# Side-chain swaps in a minibinder for an AbiEi antitoxin domain protein

Target, a transcriptional regulator containing an AbiEi antitoxin N-terminal domain: MATKIQQILESHPNSSLFFGNWLTKQGLNSKEQHSYMKRGWLTRISKGVYALKGKSPTLLQTVAAYNSQLGKQCIVGAYTALELRGYSHYLSLGKPKAYLFTDKENKLPLWIVQGKWDMAVKYMTTSFLGTDLKAVEPMVVESNSLLVSSPERAFLECLHLPDAASSLLDMYYIMESLTTLRPKLVQSLLESCTSQKVKRLFVYMAEKAAHPWFKALKLDSVTFGTSRYMIVPTGKYIAKYNMTIPKELAEYE

Starting minibinder, 66 residues: SEKARRMKRLKEFIERQFKIYKRIKSPSTKAFFLKRVLKFLKKAGEDPEFAEYVKEVEKLVEEMLQ

The predicted pose of the binder on its target:
Amino acid sequence: MATKIQQILESHPNSSLFFGNWLTKQGLNSKEQHSYMKRGWLTRISKGVYALKGKSPTLLQTVAAYNSQLGKQCIVGAYTALELRGYSHYLSLGKPKAYLFTDKENKLPLWIVQGKWDMAVKYMTTSFLGTDLKAVEPMVVESNSLLVSSPERAFLECLHLPDAASSLLDMYYIMESLTTLRPKLVQSLLESCTSQKVKRLFVYMAEKAAHPWFKALKLDSVTFGTSRYMIVPTGKYIAKYNMTIPKELAEYE
Amino acid sequence: SEKARRMKRLKEFIERQFKIYKRIKSPSTKAFFLKRVLKFLKKAGEDPEFAEYVKEVEKLVEEMLQ
Repeated sequence: MATKIQQILESHPNSSLFFGNWLTKQGLNSKEQHSYMKRGWLTRISKGVYALKGKSPTLLQTVAAYNSQLGKQCIVGAYTALELRGYSHYLSLGKPKAYLFTDKENKLPLWIVQGKWDMAVKYMTTSFLGTDLKAVEPMVVESNSLLVSSPERAFLECLHLPDAASSLLDMYYIMESLTTLRPKLVQSLLESCTSQKVKRLFVYMAEKAAHPWFKALKLDSVTFGTSRYMIVPTGKYIAKYNMTIPKELAEYE
Repeated sequence: SEKARRMKRLKEFIERQFKIYKRIKSPSTKAFFLKRVLKFLKKAGEDPEFAEYVKEVEKLVEEMLQ
């Protein structure tokens, strides 16, 4: 005769992490959750959060459970999304980085952001592309359903990162490989984008790469602002975009 | 293996840096770029797994700066 916890595990064979509120909805009340923890079926990893005995959930397993069990929309984006979609990029010498995004009203809990994971968490709250899931697509990664930015969205997210200025030439190399971006989707993202810096850098790089999809854009409907941007303190001034960029990017043929 | 995968990614990154280097116009900007690659290599060489490969690449980059 299967116990309540055994029935839940059999129904969710790929799950290694469970939220207490979700377990309650599955018929396992808080007293029962505590009892199973005491009996060694579950290990408490944070208030109201359990791991299956003997399992150490990965970061992406945790994000997938957070979205599916709590009805949340944490996005896997930027360089992580590009890599999952096959765009080669070496981001670091240490732990692989996981770039995670939410809006400000639905922040990731601190136990996820500050936890010890198999990946280094790079978390940003932002609505610079709006609050909808435009250009975010479900993707199954190692049996986990994740919300993953499209290449169009992911590249804009990379340009929005705090340390973007130190990686611009590598990002341009990635832009050259983005030969099949969808111009209507790019257009919609640029029209929604609130960062003038990100928009100017994107359009500069896309124009430099001379992709066919770039020619389909209607840039007169996109605002770029009037302020001068010093992306780097010393570099090459690009008058067309009123910005100063690294010399190695400006001189890259 | 995990070790082989990490080494492959490092080699691919280094190959990309040399491809970028070849496409930079001016010699002074090329030299600046190579100095940044050398700084990366010195940091990468702190990992014993990479040390032998990094030492070989460092010698090549230092010769290119000469």

The target site combines acidic residues (Glu83, Asp170, Glu176, Glu248, Glu251, Glu253), a hydrophobic patch (Leu169, Tyr173, Tyr252) and a loop bearing His89, Tyr90, Leu91 and Leu93. The binder meets it with its first two helices and their connecting loop.

None of these binders has been made or assayed, so all structures and binding effects are predictions. Each variant is built on and compared with the baseline, the best design so far.

## Gln17Met and Ile24Met

This pair is predicted to be severely damaging. In the baseline, binder Gln17 hydrogen-bonds to target Asp170, while Ile24 only grazes the target. Methionine cannot supply that bond, but the variant has no reliable docked structure, and either swap could be responsible.

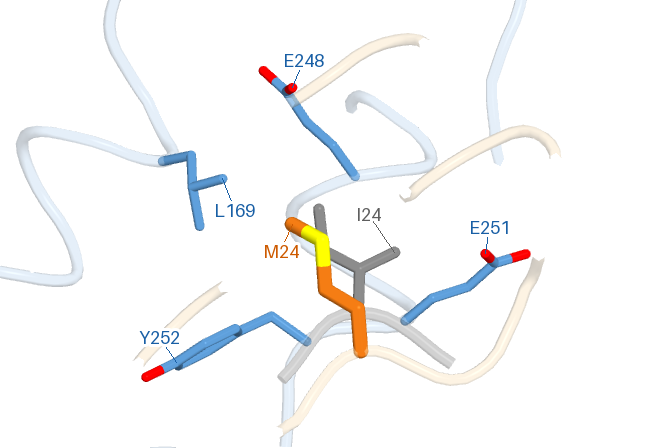
Ile24Met near target Leu169, Glu248, Glu251 and Tyr252, with the old side chain gray, the new one orange and target residues blue. Here and below, any dashes link polar atoms that lie close in one sampled model; the text counts only contacts that most of the models share.

## Arg9Tyr and Arg23Gln

The calculation strongly disfavors these swaps. Binder Arg9 forms a salt bridge with target Glu83. Arg23 forms one with target Glu176, hydrogen-bonds to Tyr252 and Glu253, and packs against both. Removing positive charges from an acidic site may explain why no convincing complex emerges.

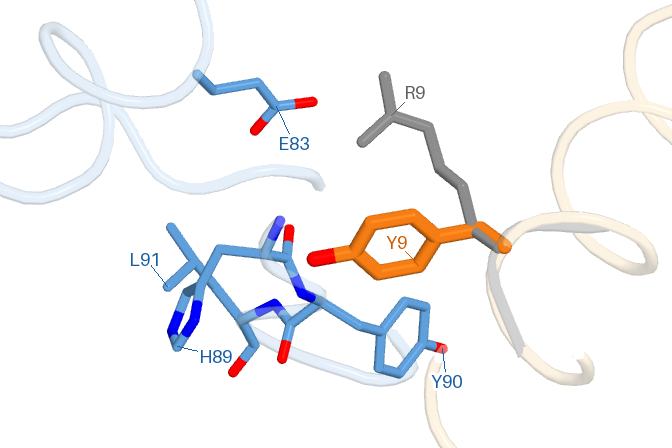
Arg9Tyr, overlaid on the earlier pose, near target Glu83, His89, Tyr90 and Leu91.

## Arg23Val and Phe50Ile

Together these are predicted to diminish binding sharply, and the binder's placement becomes uncertain. Valine has neither the reach nor the charge to pair with target Glu176. Binder Phe50, in the third helix, only brushes target Leu93, so Arg23Val is the likelier cause, though a folding effect remains possible.

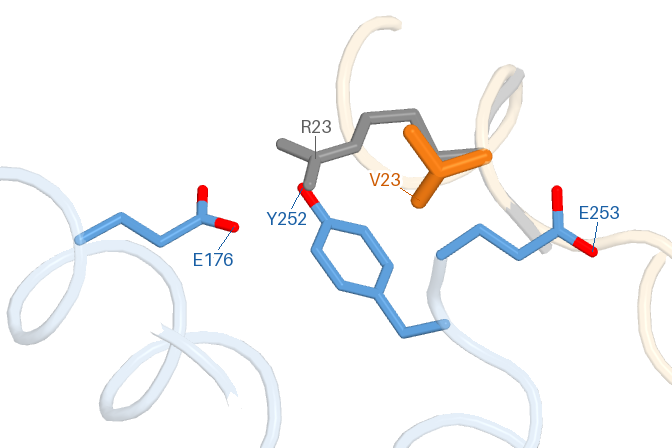
Arg23Val, overlaid on the earlier pose, near target Glu176, Tyr252 and Glu253.

## Lys19Glu

This charge reversal is predicted to be tolerated, with no real gain, and is not kept. Binder Lys19 skims target Tyr173, and glutamate makes no lasting contact, suggesting a peripheral position. Elsewhere, binder Phe40 picks up target Leu91 while Phe13 leaves target Tyr90.

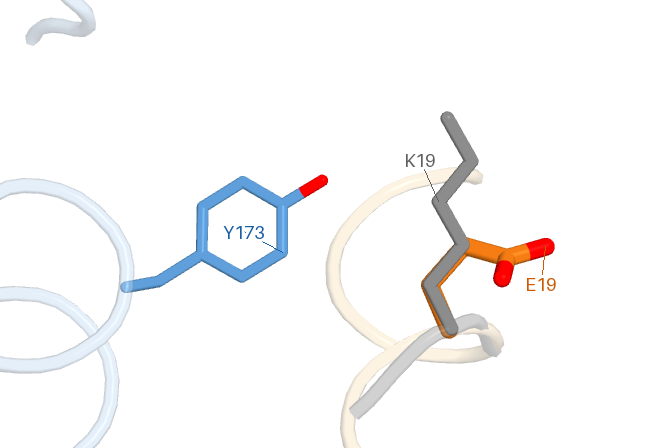
Lys19Glu beside target Tyr173.

## Arg36Lys

This swap is predicted to be advantageous, and the variant becomes the baseline. Lysine, on the binder's second helix, preserves arginine's salt bridge with target Glu248. Binder Lys43 gains packing on target Leu93, while Lys25 loses its salt bridge with target Glu253. The smaller cation may fit better, but the contacts offer no clear explanation.

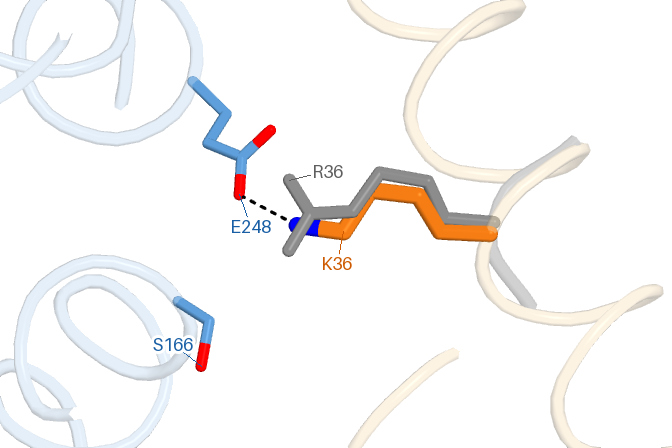
Arg36Lys near target Ser166 and Glu248.

## Arg23Ser and Lys43Phe

The pair is heavily disfavored by the calculation, which finds no dependable binding mode. Phenylalanine could in principle take over binder Lys43's packing on target Leu93. Serine, however, is too small to replace Arg23 against target Glu176 and Tyr252, making it the stronger suspect.

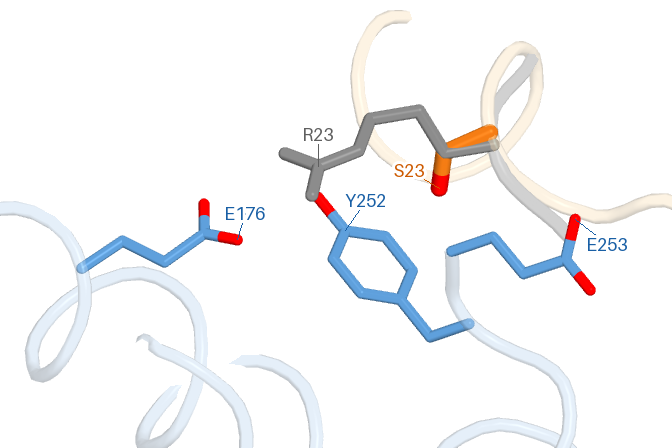
Arg23Ser, overlaid on the earlier pose, near target Glu176, Tyr252 and Glu253.

## Gln17Glu and Ile20Met

These swaps are predicted to boost binding, and both enter the baseline. Binder Met20 packs on target Leu169, Tyr173 and Tyr252, as isoleucine did. Glu17 trades a hydrogen bond with target Asp170 for a nearby like charge, normally a liability. Flexible methionine may fit the patch well enough to compensate, but the two effects cannot be separated.

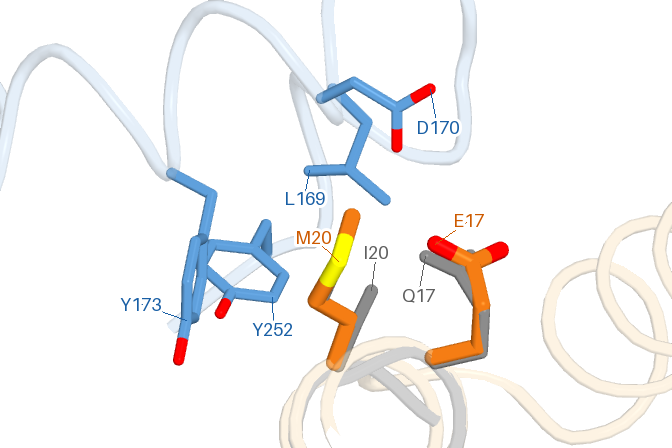
Ile20Met and Gln17Glu near target Leu169, Asp170, Tyr173 and Tyr252.

## Arg23Glu and Phe40Ile

This variant is predicted to be highly damaging and yields no trustworthy complex. Binder position 23 now brings a negative charge to target Glu176 and Glu253, probably turning attraction into repulsion. Shrinking binder Phe40, which rests on target Leu91 and Leu93, may also contribute.

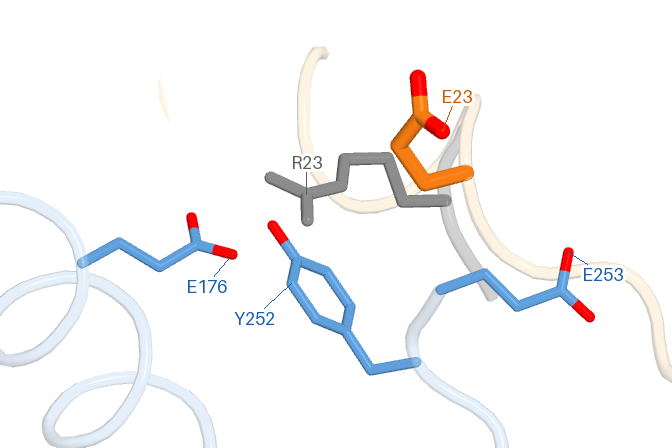
Arg23Glu, overlaid on the earlier pose, near target Glu176, Tyr252 and Glu253.

## Met20Arg and Arg23Lys

Predicted binding is greatly diminished by this pair, and docking is unreliable. Binder Arg20 would push a charge into the target's hydrophobic patch. Lys23 stays positive but lacks arginine's flat, hydrogen-bonding guanidinium group. Either could be harmful, so whether lysine alone can serve at 23 remains open.

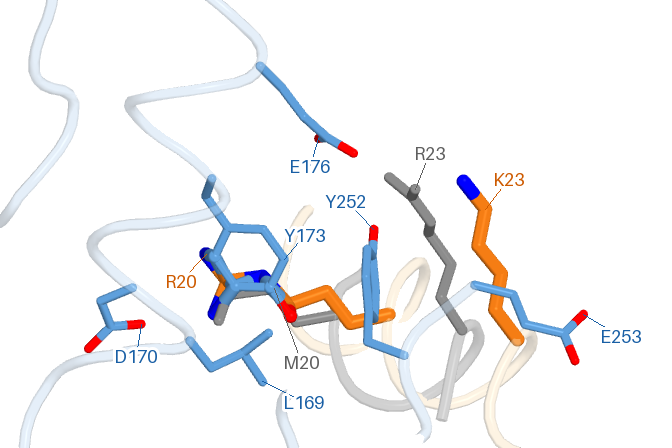
Met20Arg and Arg23Lys near target Leu169, Tyr173, Glu176, Tyr252 and Glu253.

## Phe13Tyr and Arg16Met

The calculation disfavors this variant by a wide margin. Binder Tyr13 retains packing on target Leu91. Met16 keeps contact with target Tyr173 and adds His89, but gives up the salt bridge with Asp170. Binder Ser26 also loses a hydrogen bond to target Glu251. Tyrosine's hydroxyl may be awkward to bury, though these contacts do not establish the cause.

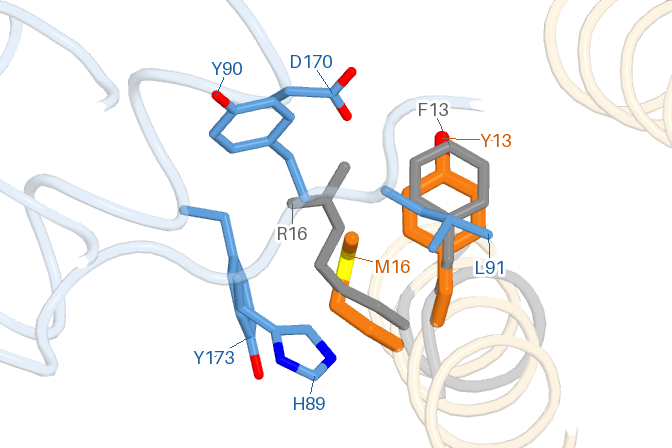
Arg16Met and Phe13Tyr near target His89, Tyr90, Leu91, Asp170 and Tyr173.

## Glu12Phe and Phe40Arg

Both swaps together are predicted to be tolerated, leaving the baseline unchanged. Binder position 12, previously without a stable contact, now packs on target His89. Arg40 exchanges packing on target Leu91 and Leu93 for a salt bridge with Asp170, and binder Ser26 adds a backbone hydrogen bond to target Glu251. Gains and losses may simply cancel.

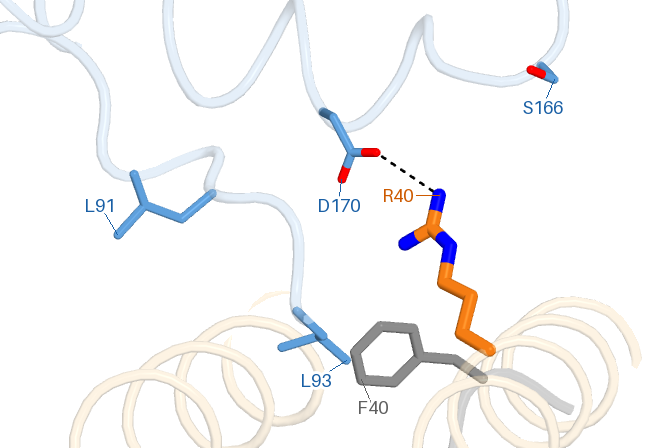
Phe40Arg near target Leu91, Leu93, Ser166 and Asp170.

## Arg9Leu and Met20Ile

This combination is predicted to diminish binding. Binder Arg9 by now only skirts target Glu83, His89 and Leu91, and leucine just grazes Leu91. Ile20 covers the same patch as methionine, and binder Ile24 gains packing on target Leu169. The result fits a preference for methionine at 20, but losing Arg9's charge could also explain it.

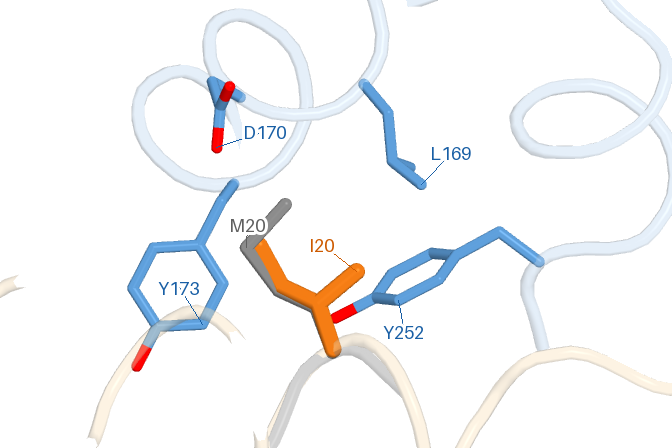
Met20Ile against target Leu169, Asp170, Tyr173 and Tyr252.

## Arg23Val and Lys25Gln

These swaps are predicted to be very damaging, with no credible bound arrangement. In the binder's loop, Lys25 packs on target Glu251 and Glu253 and shares a backbone hydrogen bond with Glu251, which glutamine could in principle keep. Arg23Val has now fared badly with different partners, pointing toward the loss of arginine.

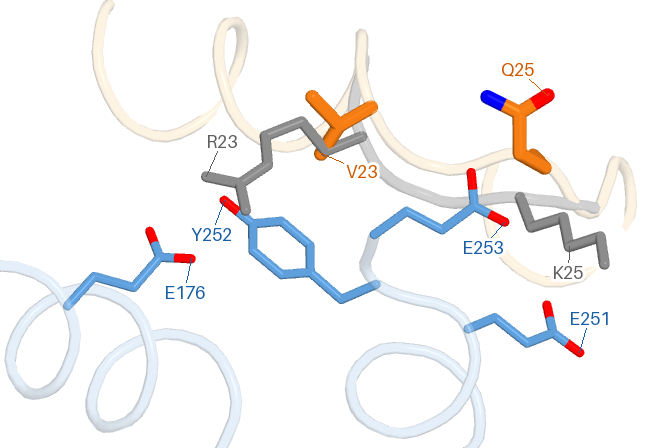
Arg23Val and Lys25Gln, overlaid on the earlier pose, near target Glu176, Glu251, Tyr252 and Glu253.

## Lys36Leu

This single swap is strongly disfavored by the calculation, and the binder no longer docks convincingly. Leucine cannot form binder Lys36's salt bridge with target Glu248. Since arginine and lysine both support the modelled complex, positive charge appears to be what this position needs.

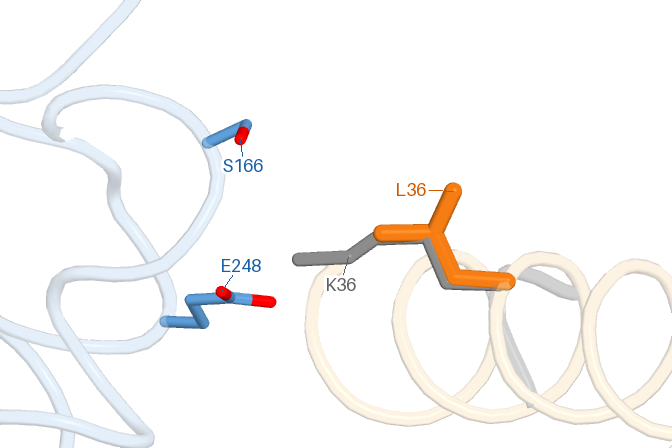
Lys36Leu, overlaid on the earlier pose, near target Ser166 and Glu248.

## Lys25Arg

Here the swap is predicted to be damaging. Binder Arg25 keeps lysine's contacts with target Glu251 and Glu253 but approaches the like charge of target Lys236. Binder Arg23 loses packing on Glu253, Ser26 a hydrogen bond to Glu251, and Thr29 packing on Glu251. The bulkier cation seems to unsettle the loop, outweighing a new hydrogen bond from binder Arg9 to target Tyr90's backbone.

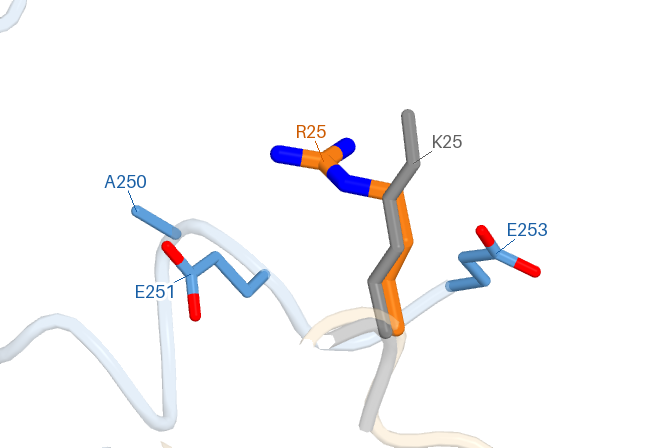
Lys25Arg near target Ala250, Glu251 and Glu253.

## Arg16Thr and Phe40Leu

The calculation favors this pair, and both swaps join the baseline. Binder Thr16 gives up the salt bridge with target Asp170 but packs on His89 and Tyr173. Leu40 keeps target Leu91 and releases Leu93. Target His89 also gains packing from binder Phe13 and Met20 and a hydrogen bond from Glu17.

Smaller side chains may let His89 nestle in, though neither swap is tested alone. The lost salt bridge is evidently dispensable here, so it may not explain the poor showing of Phe13Tyr with Arg16Met.

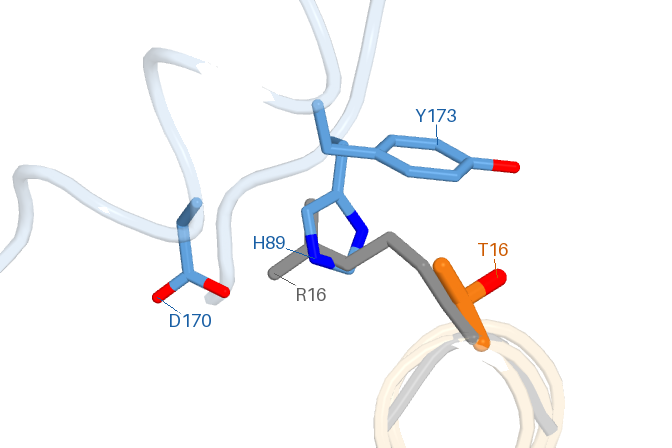
Arg16Thr near target His89, Asp170 and Tyr173.

## Met7Leu and Phe18Trp

This variant is predicted to diminish binding substantially. Neither binder position holds a steady target contact, before or after. Binder Glu17 gains packing on target His89, and Ser26 loses its backbone hydrogen bond to target Glu251. Such small shifts hardly explain the drop; bulky tryptophan might disturb the binder's own fold.

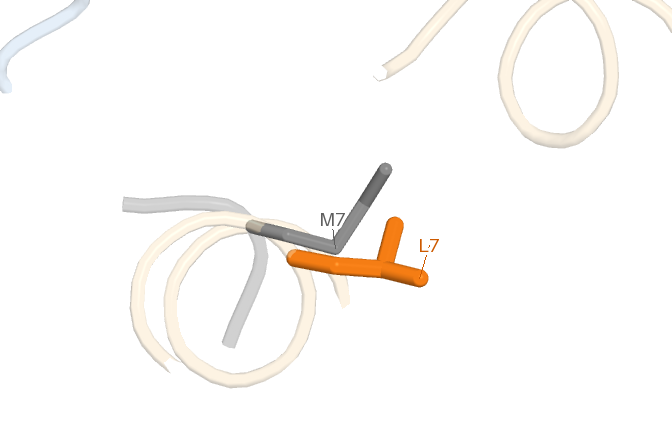
Met7Leu, with no target residue close enough to be drawn.

## The resulting design

The best design carries Arg16Thr, Gln17Glu, Ile20Met, Arg36Lys and Phe40Leu. It is strongly favored over the start, and its interface is predicted with confidence.

Its sequence: SEKARRMKRLKEFIETEFKMYKRIKSPSTKAFFLKKVLKLLKKAGEDPEFAEYVKEVEKLVEEMLQ

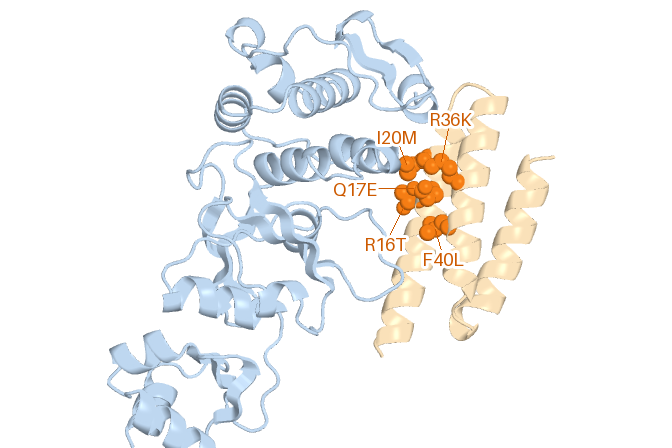
The whole complex, with the target pale blue, the binder pale orange and side chains that differ from the start as orange spheres.

## What this target wants

The predictions favor positive charges at particular acidic residues: binder Arg23 at target Glu176, and Lys36, ahead of arginine, at target Glu248. Every variant lacking Arg23 fares far worse, although each includes a second swap. Binder Arg9 also pairs with target Glu83, with less certain importance. In the binder's loop, lysine is preferred to arginine at 25, while Ser26 and nearby Thr29 hydrogen-bond to target Glu251.

Between these polar anchors, the modelled interface favors a hydrophobic residue at binder position 20, methionine in the best design, on target Leu169, Tyr173 and Tyr252. Binder Phe13, Thr16 and Glu17 gather around target His89, Phe33 rests on target Leu169, and Leu40 on target Leu91. Binder position 19 appears forgiving.

The calculations argue against leucine at 36 and, less directly, against replacing Arg23, putting a charge at 20, or pairing Tyr13 with Met16. Even swaps away from the interface, such as Met7Leu with Phe18Trp, can carry a large predicted cost.